Designing a small binder for an Asp23/Gls24 protein

A methionine near the end of a helix is the most distinctive residue of this site on the Asp23/Gls24 family envelope stress response protein from Anaerococcus. Its flexible, oily side chain belongs to a hydrophobic surface rich in isoleucine and bordered by charged residues. The starting design is a 90-residue minibinder that meets this surface mainly through its second and third helices. Every structure and every verdict on binding here comes from prediction, not measurement.

Target sequence: MSGSFINGSVKIADEILDQIAVAAASDVYGVYCEDNQDKSFRLHKRNSKSKVKKHGENLHFTLDVNFDRNINVRKTVKKIQENVKNIVENMTGISVTRVDVNVGNLEI

Starting binder: SPVVVVEDLDELSPEELERIIEIARASGAPDENLRMLANLFRRFEELKRQSSARARRLRRIARRAMRLLLEEFGEAAPGIRVEIEEVEEQ

A model of the two together, with the target as the first chain:
């Protein structure tokens, strides 16, 4: 009887973690995610630009991002990984041990 | 009956947050979501005291995350009402 509320709330927490991760990644110079949030829209949708998974007490993120032209890919991926880890850990208190970054397109 | 109304995250008190957590817990919110709200609130309050561009960006992120959690609580718990205005970022 008690499982249905817990399951729904767990999914909501994952969506919030994903939104924090996307915001952290988008804060890195030259990085954008194509998800334009509609301020008048309050339905929770699955965030396809970030997928969080729990691994024990830790979080693993997989991010889909795009880079502007003339961006050092390796350096920028590392900055994304560091910034996502730092911001998520500082805001939630939950350890982040893996951030995988998929670059969907490069502006050529 | 007592209702906690959240209108402005900058003016949300620790006492109001504790009441929100109690009401949300009674309505079945999992501990993970309650801890996340508490951590976000603490960070939001810390960032309010800083004036750097980085602190403003982090506060904006925390505000958005807190708003999403609070809106979900308000839809699930009759003792919580959320009427937060959107604020343009600077």
């Amino acid at each position: 009887m008690s499982g249905s509320f817990i399951n729904g709330s767990v999914k909501i927490a994952d969506e919030i973690l994903d939104q924090i991760a996307v915001a952290a990644a988008s804060d890195v110079y030259g990085v954008y995610c194509e998800d334009n949030q509609d301020k008048s829209f309050r339905l929770h949708k699955r965030n396809s630009k970030s997928k969080v998974k729990k691994h024990g007490e830790n979080l693993h993120f997989t991010l889909d991002v795009n880079f502007d032209r003339n961006i050092n890919v390796r350096k920028t991926v590392k900055k994304i990984q560091e910034n996502v880890k730092n911001i998520v850990e500082n805001m939630t208190g939950i350890s982040v041990t893996r951030v995988d970054v998929n670059v969907g397109n490069l502006e050529i | 009956s007592p209702v906690v109304v959240v209108e402005d995250l900058d003016e949300l008190s620790p006492e109001e947050l504790e009441r929100i957590i109690e009401i949300a817990r009674a309505s079945g919110a999992p501990d993970e979501n309650l801890r996340m709200l508490a951590n976000l609130f603490r960070r939001f309050e810390e960032l309010k005291r800083q004036s750097s561009a980085r602190a403003r960006r982090l506060r904006r992120i925390a505000r958005r995350a807190m708003r999403l959690l609070l809106e979900e609580f308000g839809e699930a718990a009759p003792g919580i009402r959320v009427e937060i205005e959107e604020v343009e970022e600077q």

The methionine is the target's M91. Each mutant below changes the template, meaning the best binder so far.

The first mutant changes A to Y at position 65, in helix 3, where the alanine only grazes target I16. Predicted binding is sharply reduced. No reliable bound arrangement emerges, so there are no new contacts to inspect, but the tyrosine ring is probably too bulky for a spot so close to the target.

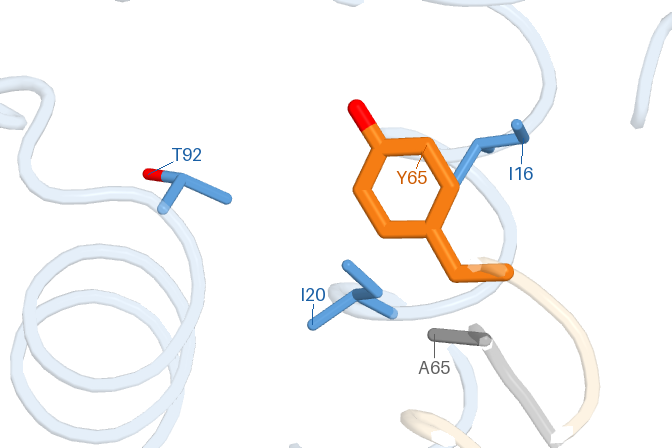
A to Y at position 65 near target I16, I20 and T92, with the old side chain in gray, the new one in orange and target residues in blue. Each close-up shows one of several predicted models, with close polar atoms joined by dashes; the text goes by what most predictions agree on, which may be fewer bonds.

Next come A to I at position 29 and E to R at position 72. The alanine, in a loop, has no lasting contact with the target, while the helix 3 glutamate rests on target I12. The pair is predicted to improve binding and becomes the template. Binder R72 keeps the I12 contact and adds a salt bridge to target E15, whereas I29 finds no steady partner. Facing an acidic residue with a positive charge is the likelier benefit, though the changes are not tested separately.

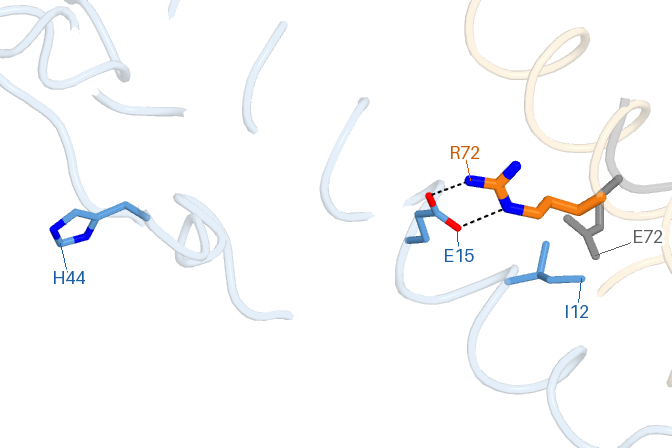
E to R at position 72, with target I12, E15 and H44.

I to V at position 61 shortens a helix 3 side chain that lies against target I20, A23 and M91. This is predicted to be damaging. Valine still touches I20 and A23 but no longer reaches M91, suggesting that isoleucine's extra carbon helps cover the hydrophobic surface.

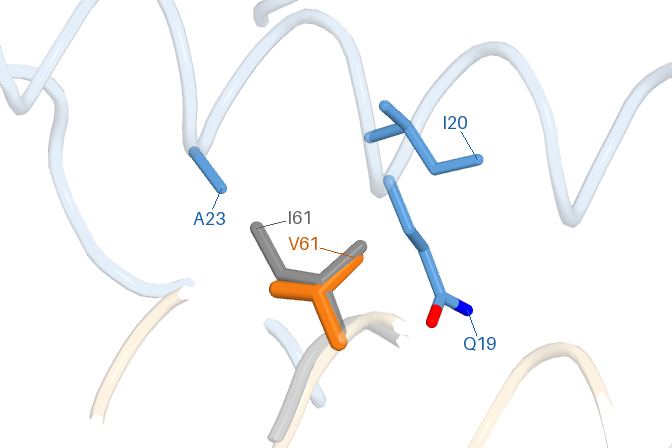
I to V at position 61, with the old binder laid onto the new pose beside target Q19, I20 and A23.

In helix 2, M to L at position 36 replaces a residue touching target A13, I16 and L17. Predicted binding is improved, and leucine joins the template. It contacts target I16 and T92, while binder L68 picks up target Q19. Leucine is less flexible than methionine and may give up less freedom as it settles between the target's helices.

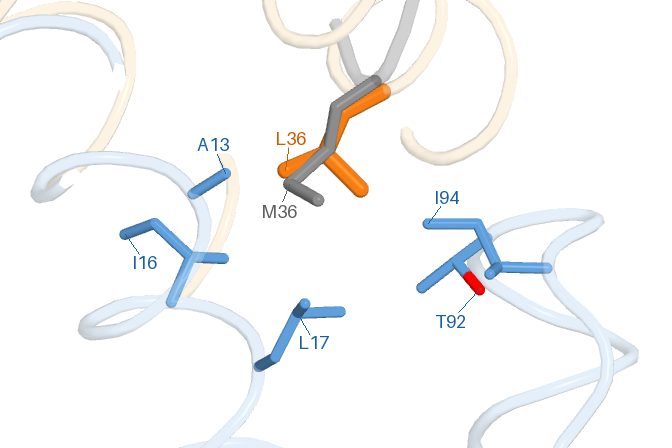
M to L at position 36, among target A13, I16, L17, T92 and I94.

L to F at position 58 puts a ring where a helix 3 leucine meets target I87 and M91. The change is predicted to impair binding. Phenylalanine keeps the same partners, while farther away binder L68 loses target Q19 and the binder's loop gains target F5. The ring may nudge the binder out of its preferred seat, but the local contacts do not explain the result.

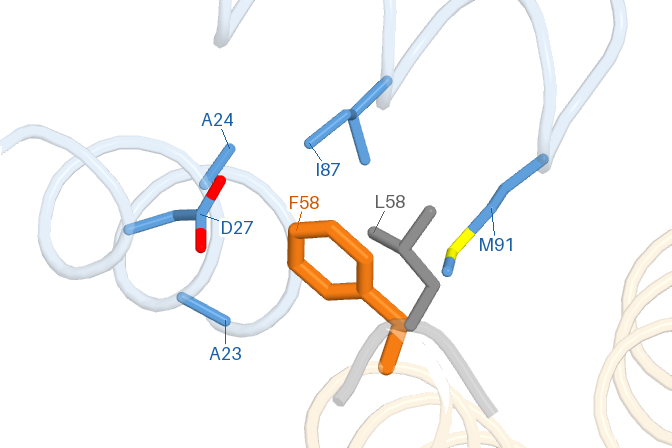
L to F at position 58, near target D27, I87 and M91.

Another mutant combines L to V at position 36 with L to V at position 69, in helix 3. Both leucines touch target I16, and the first also reaches T92. Together they are predicted to be severely damaging. Binder V69 stays on I16, but V36 has no stable contact, and binder R54 loses its links to target D27 and N83. Valine may be too short at position 36, although either change could contribute.

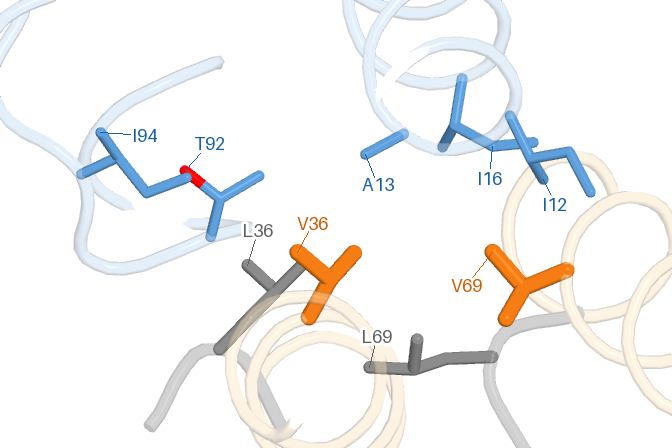
L to V at positions 36 and 69, with target I12, A13, I16, T92 and I94.

R to K at position 72 comes with A to S at position 76, farther along helix 3. The arginine leans on target I12 and pairs with E15, and the alanine touches target F5. Predicted binding is reduced. Lysine retains I12 but lacks the salt bridge, and serine only skims F5. Arginine's reach and broad charged tip may matter beyond its charge, though the serine could share the blame.

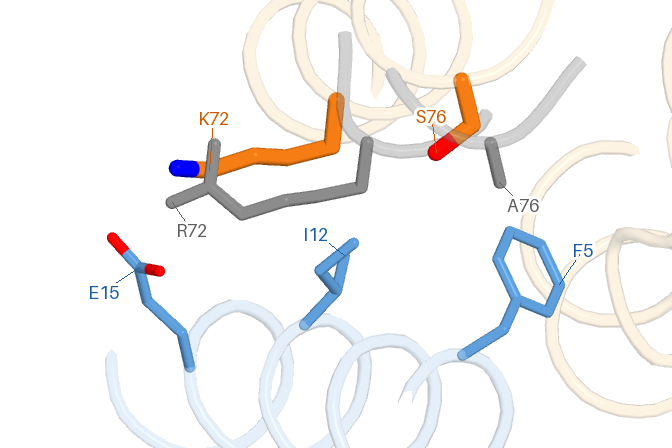
R to K at position 72 and A to S at position 76, with target F5, I12 and E15.

N to D at position 33 alters a helix 2 residue that hydrogen bonds to the target backbone at S9 and A13. This mutant is predicted to impair binding. Aspartate loses those bonds and sits against target I12. It probably pays a price for holding a negative charge beside backbone oxygens and an oily side chain.

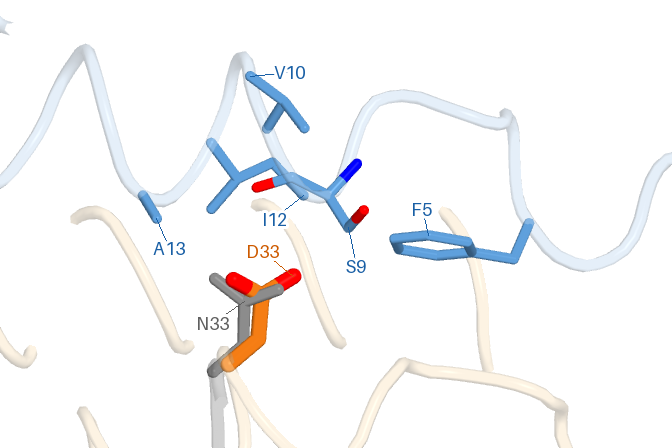
N to D at position 33, near target S9, I12 and A13.

N to T at position 33 replaces the same backbone-bonding asparagine, this time alongside L to A at position 69, which trims the leucine on target I16. The combination is predicted to be advantageous, and both changes enter the template. Threonine touches target I12, and alanine still meets I16. Binder L36 gains target L17, and binder A65 forms a backbone hydrogen bond to target Q19, although binder R54 lets go of target D27 and N83. Perhaps the smaller alanine lets helix 3 settle closer, while threonine meets I12 without aspartate's charge.

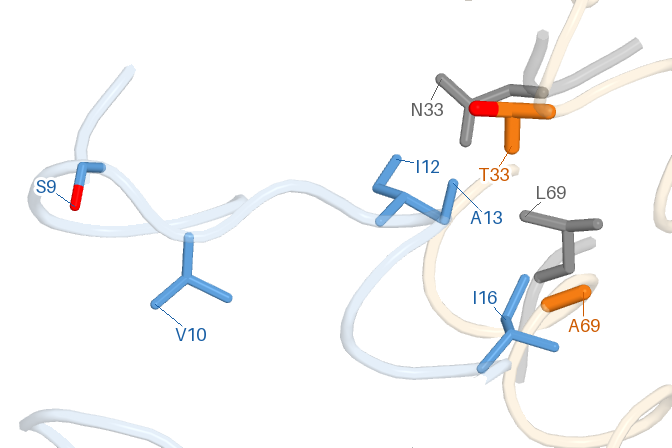
N to T at position 33 and L to A at position 69, with target S9, I12, A13 and I16.

The next pair, both in helix 3, is L to N at position 68 and R to I at position 72. The leucine spans target E15, I16 and Q19, while the arginine lies along I12 and forms its salt bridge with E15. Predicted binding is greatly reduced. Asparagine hydrogen bonds to Q19 but leaves E15 and I16, and isoleucine touches I12 and E15 with no charge to offer. Losing hydrophobic cover and a salt bridge together plausibly explains the drop.

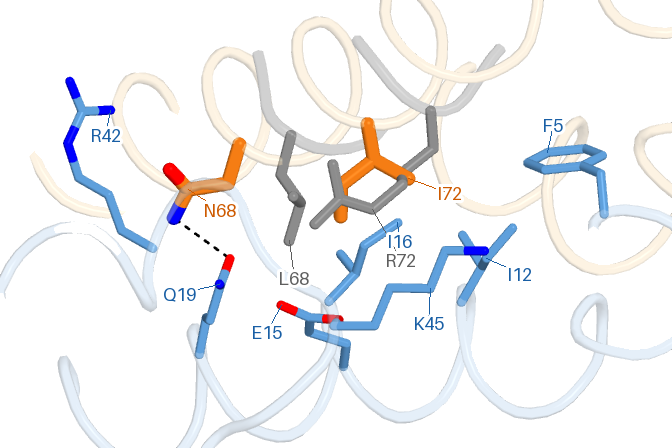
L to N at position 68 and R to I at position 72, near target I12, E15, I16 and Q19.

A to L at position 76 enlarges a residue that has no persistent target contact in the current template. It is predicted to be tolerated, with no clear gain, so alanine stays. Leucine merely brushes target S9 and I12, apparently too lightly to matter.

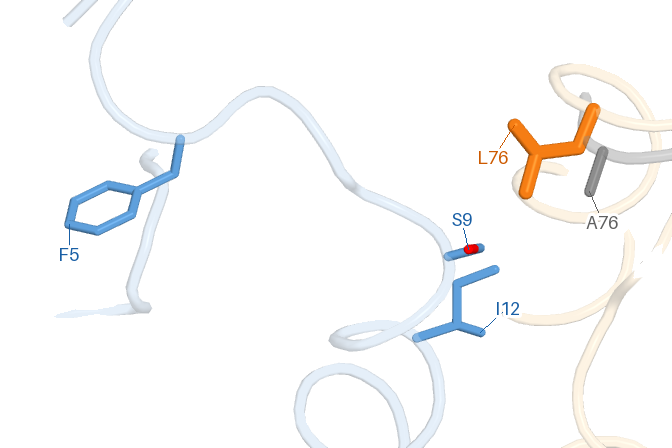
A to L at position 76, with target F5, S9 and I12.

L to V at position 40 is paired with A to D at position 62. The helix 2 leucine lightly touches target I16, I20 and M91, and the helix 3 alanine rests on M91. These changes are predicted to impair binding severely. Valine contacts M91, but aspartate hardly does, and binder L58 loses it. Binder N39 also loses its hold on target T92. A charge beside the methionine is a likely cause, though the valine's effect cannot be separated out.

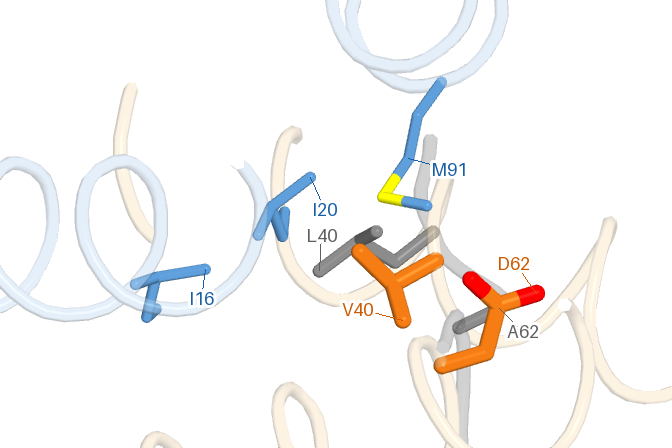
L to V at position 40 and A to D at position 62, with target I16, I20 and M91.

I to R at position 61 swaps the isoleucine on target I20, A23 and M91 for a long, charged residue. Predicted binding is reduced. Arginine keeps A23 and M91 and forms a salt bridge with target D27, but it gives up I20, and binder A62 comes off M91. As with valine, the hydrophobic patch seems less well covered, and the salt bridge does not appear to compensate.

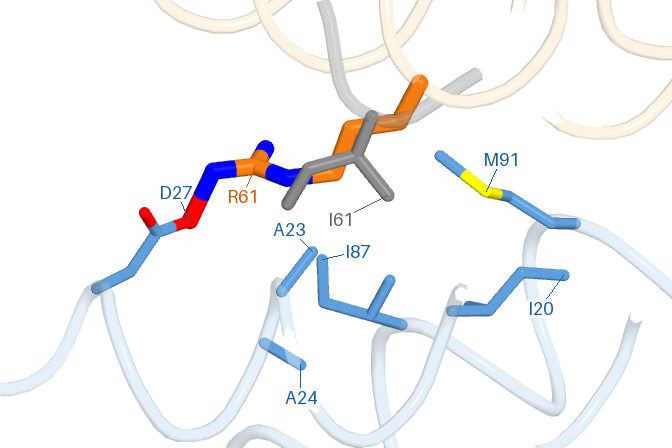
I to R at position 61, near target I20, A23, D27 and M91.

A to F at position 62 and A to I at position 69 add bulk where helix 3 alanines face target M91 and I16, respectively. The pair is predicted to be highly damaging. Isoleucine keeps I16, but phenylalanine finds no steady partner and the binder shifts, with helix 2 losing contacts to target I12, A13 and L17. This face of helix 3 probably lacks room for so much added volume.

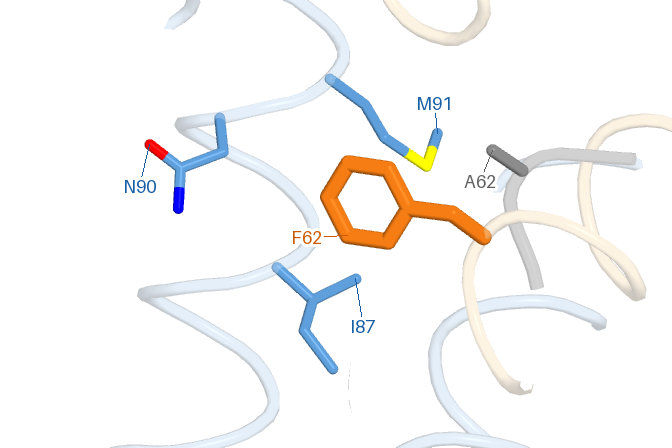
A to F at position 62, with target I87, N90 and M91.

E to Q at position 45 removes a charge from a helix 2 residue that does not engage the target. Predicted binding is essentially unchanged, and the template keeps its glutamate. Glutamine makes no lasting contact either, which is presumably why the swap matters so little.

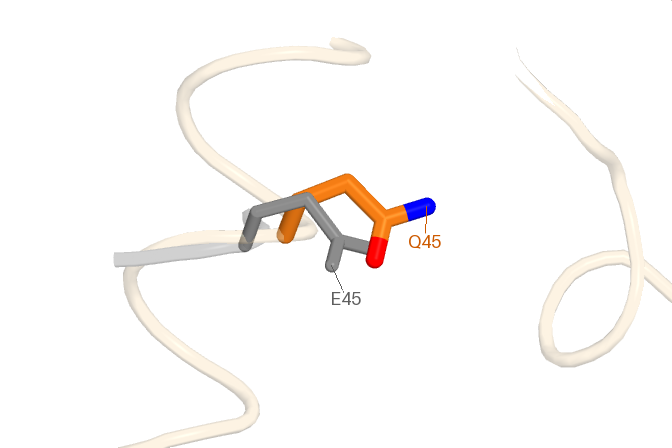
E to Q at position 45, with no target residue close enough to be drawn.

L to I at position 36 is combined with L to E at position 58. The first leucine contacts target A13, I16, L17 and T92, and the second contacts I87 and M91. This mutant is predicted to improve binding and becomes the template. Isoleucine trades T92 for target I94, while glutamate keeps only I87. Binder L40 gains a backbone-to-backbone hydrogen bond with target M91, and binder R54 again bonds to target N83. Isoleucine's shape may seat helix 2 better, and glutamate may touch I87 with its stem while its charge stays in water, but neither change can be credited alone.

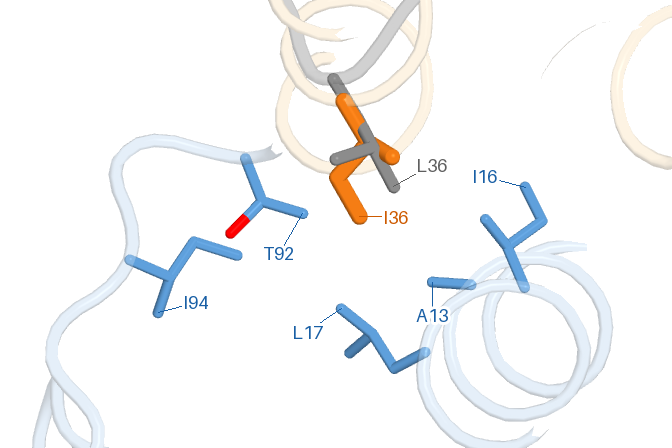
L to I at position 36, among target A13, I16, L17, T92 and I94.

That mutant is the best design overall, with predicted binding far better than at the start and a confidently modelled interface. It carries forward I29, T33, I36, E58, A69 and R72.

Final binder: SPVVVVEDLDELSPEELERIIEIARASGIPDETLRILANLFRRFEELKRQSSARARRERRIARRAMRLALERFGEAAPGIRVEIEEVEEQ

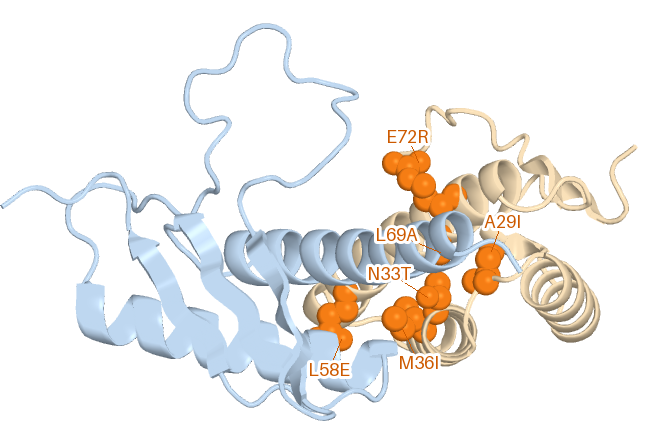
The final complex, with the target in pale blue, the binder in pale orange and side chains that differ from the start as orange spheres.

For this target, the predictions favor medium-sized aliphatic side chains over the hydrophobic surface. Binder position 36 suits isoleucine or leucine against target I16 and its neighbors, and position 61 prefers isoleucine to valine or arginine for spanning target I20, A23 and M91. The best design also keeps leucine at position 40, on target M91, and at position 68, across target E15, I16 and Q19. Where helix 3 runs close to the target, at positions 62, 65 and 69, alanine is favored, although only position 65 is tested alone.

Around that core, the predictions favor arginine at position 72 to pair with target E15, and a small, uncharged polar residue at position 33 beside the target backbone. Binder E32, N39, R54 and R57 supply further polar links to target K54, T92, N83 and D27, respectively, while the changes tried alone at positions 45 and 76 make little difference. The predictions argue against aromatic rings at positions 58 and 65 and aspartate at position 33. On the less direct evidence of paired changes, they also discourage bulk or charge at position 62, shortening position 36 to valine, and making position 68 polar.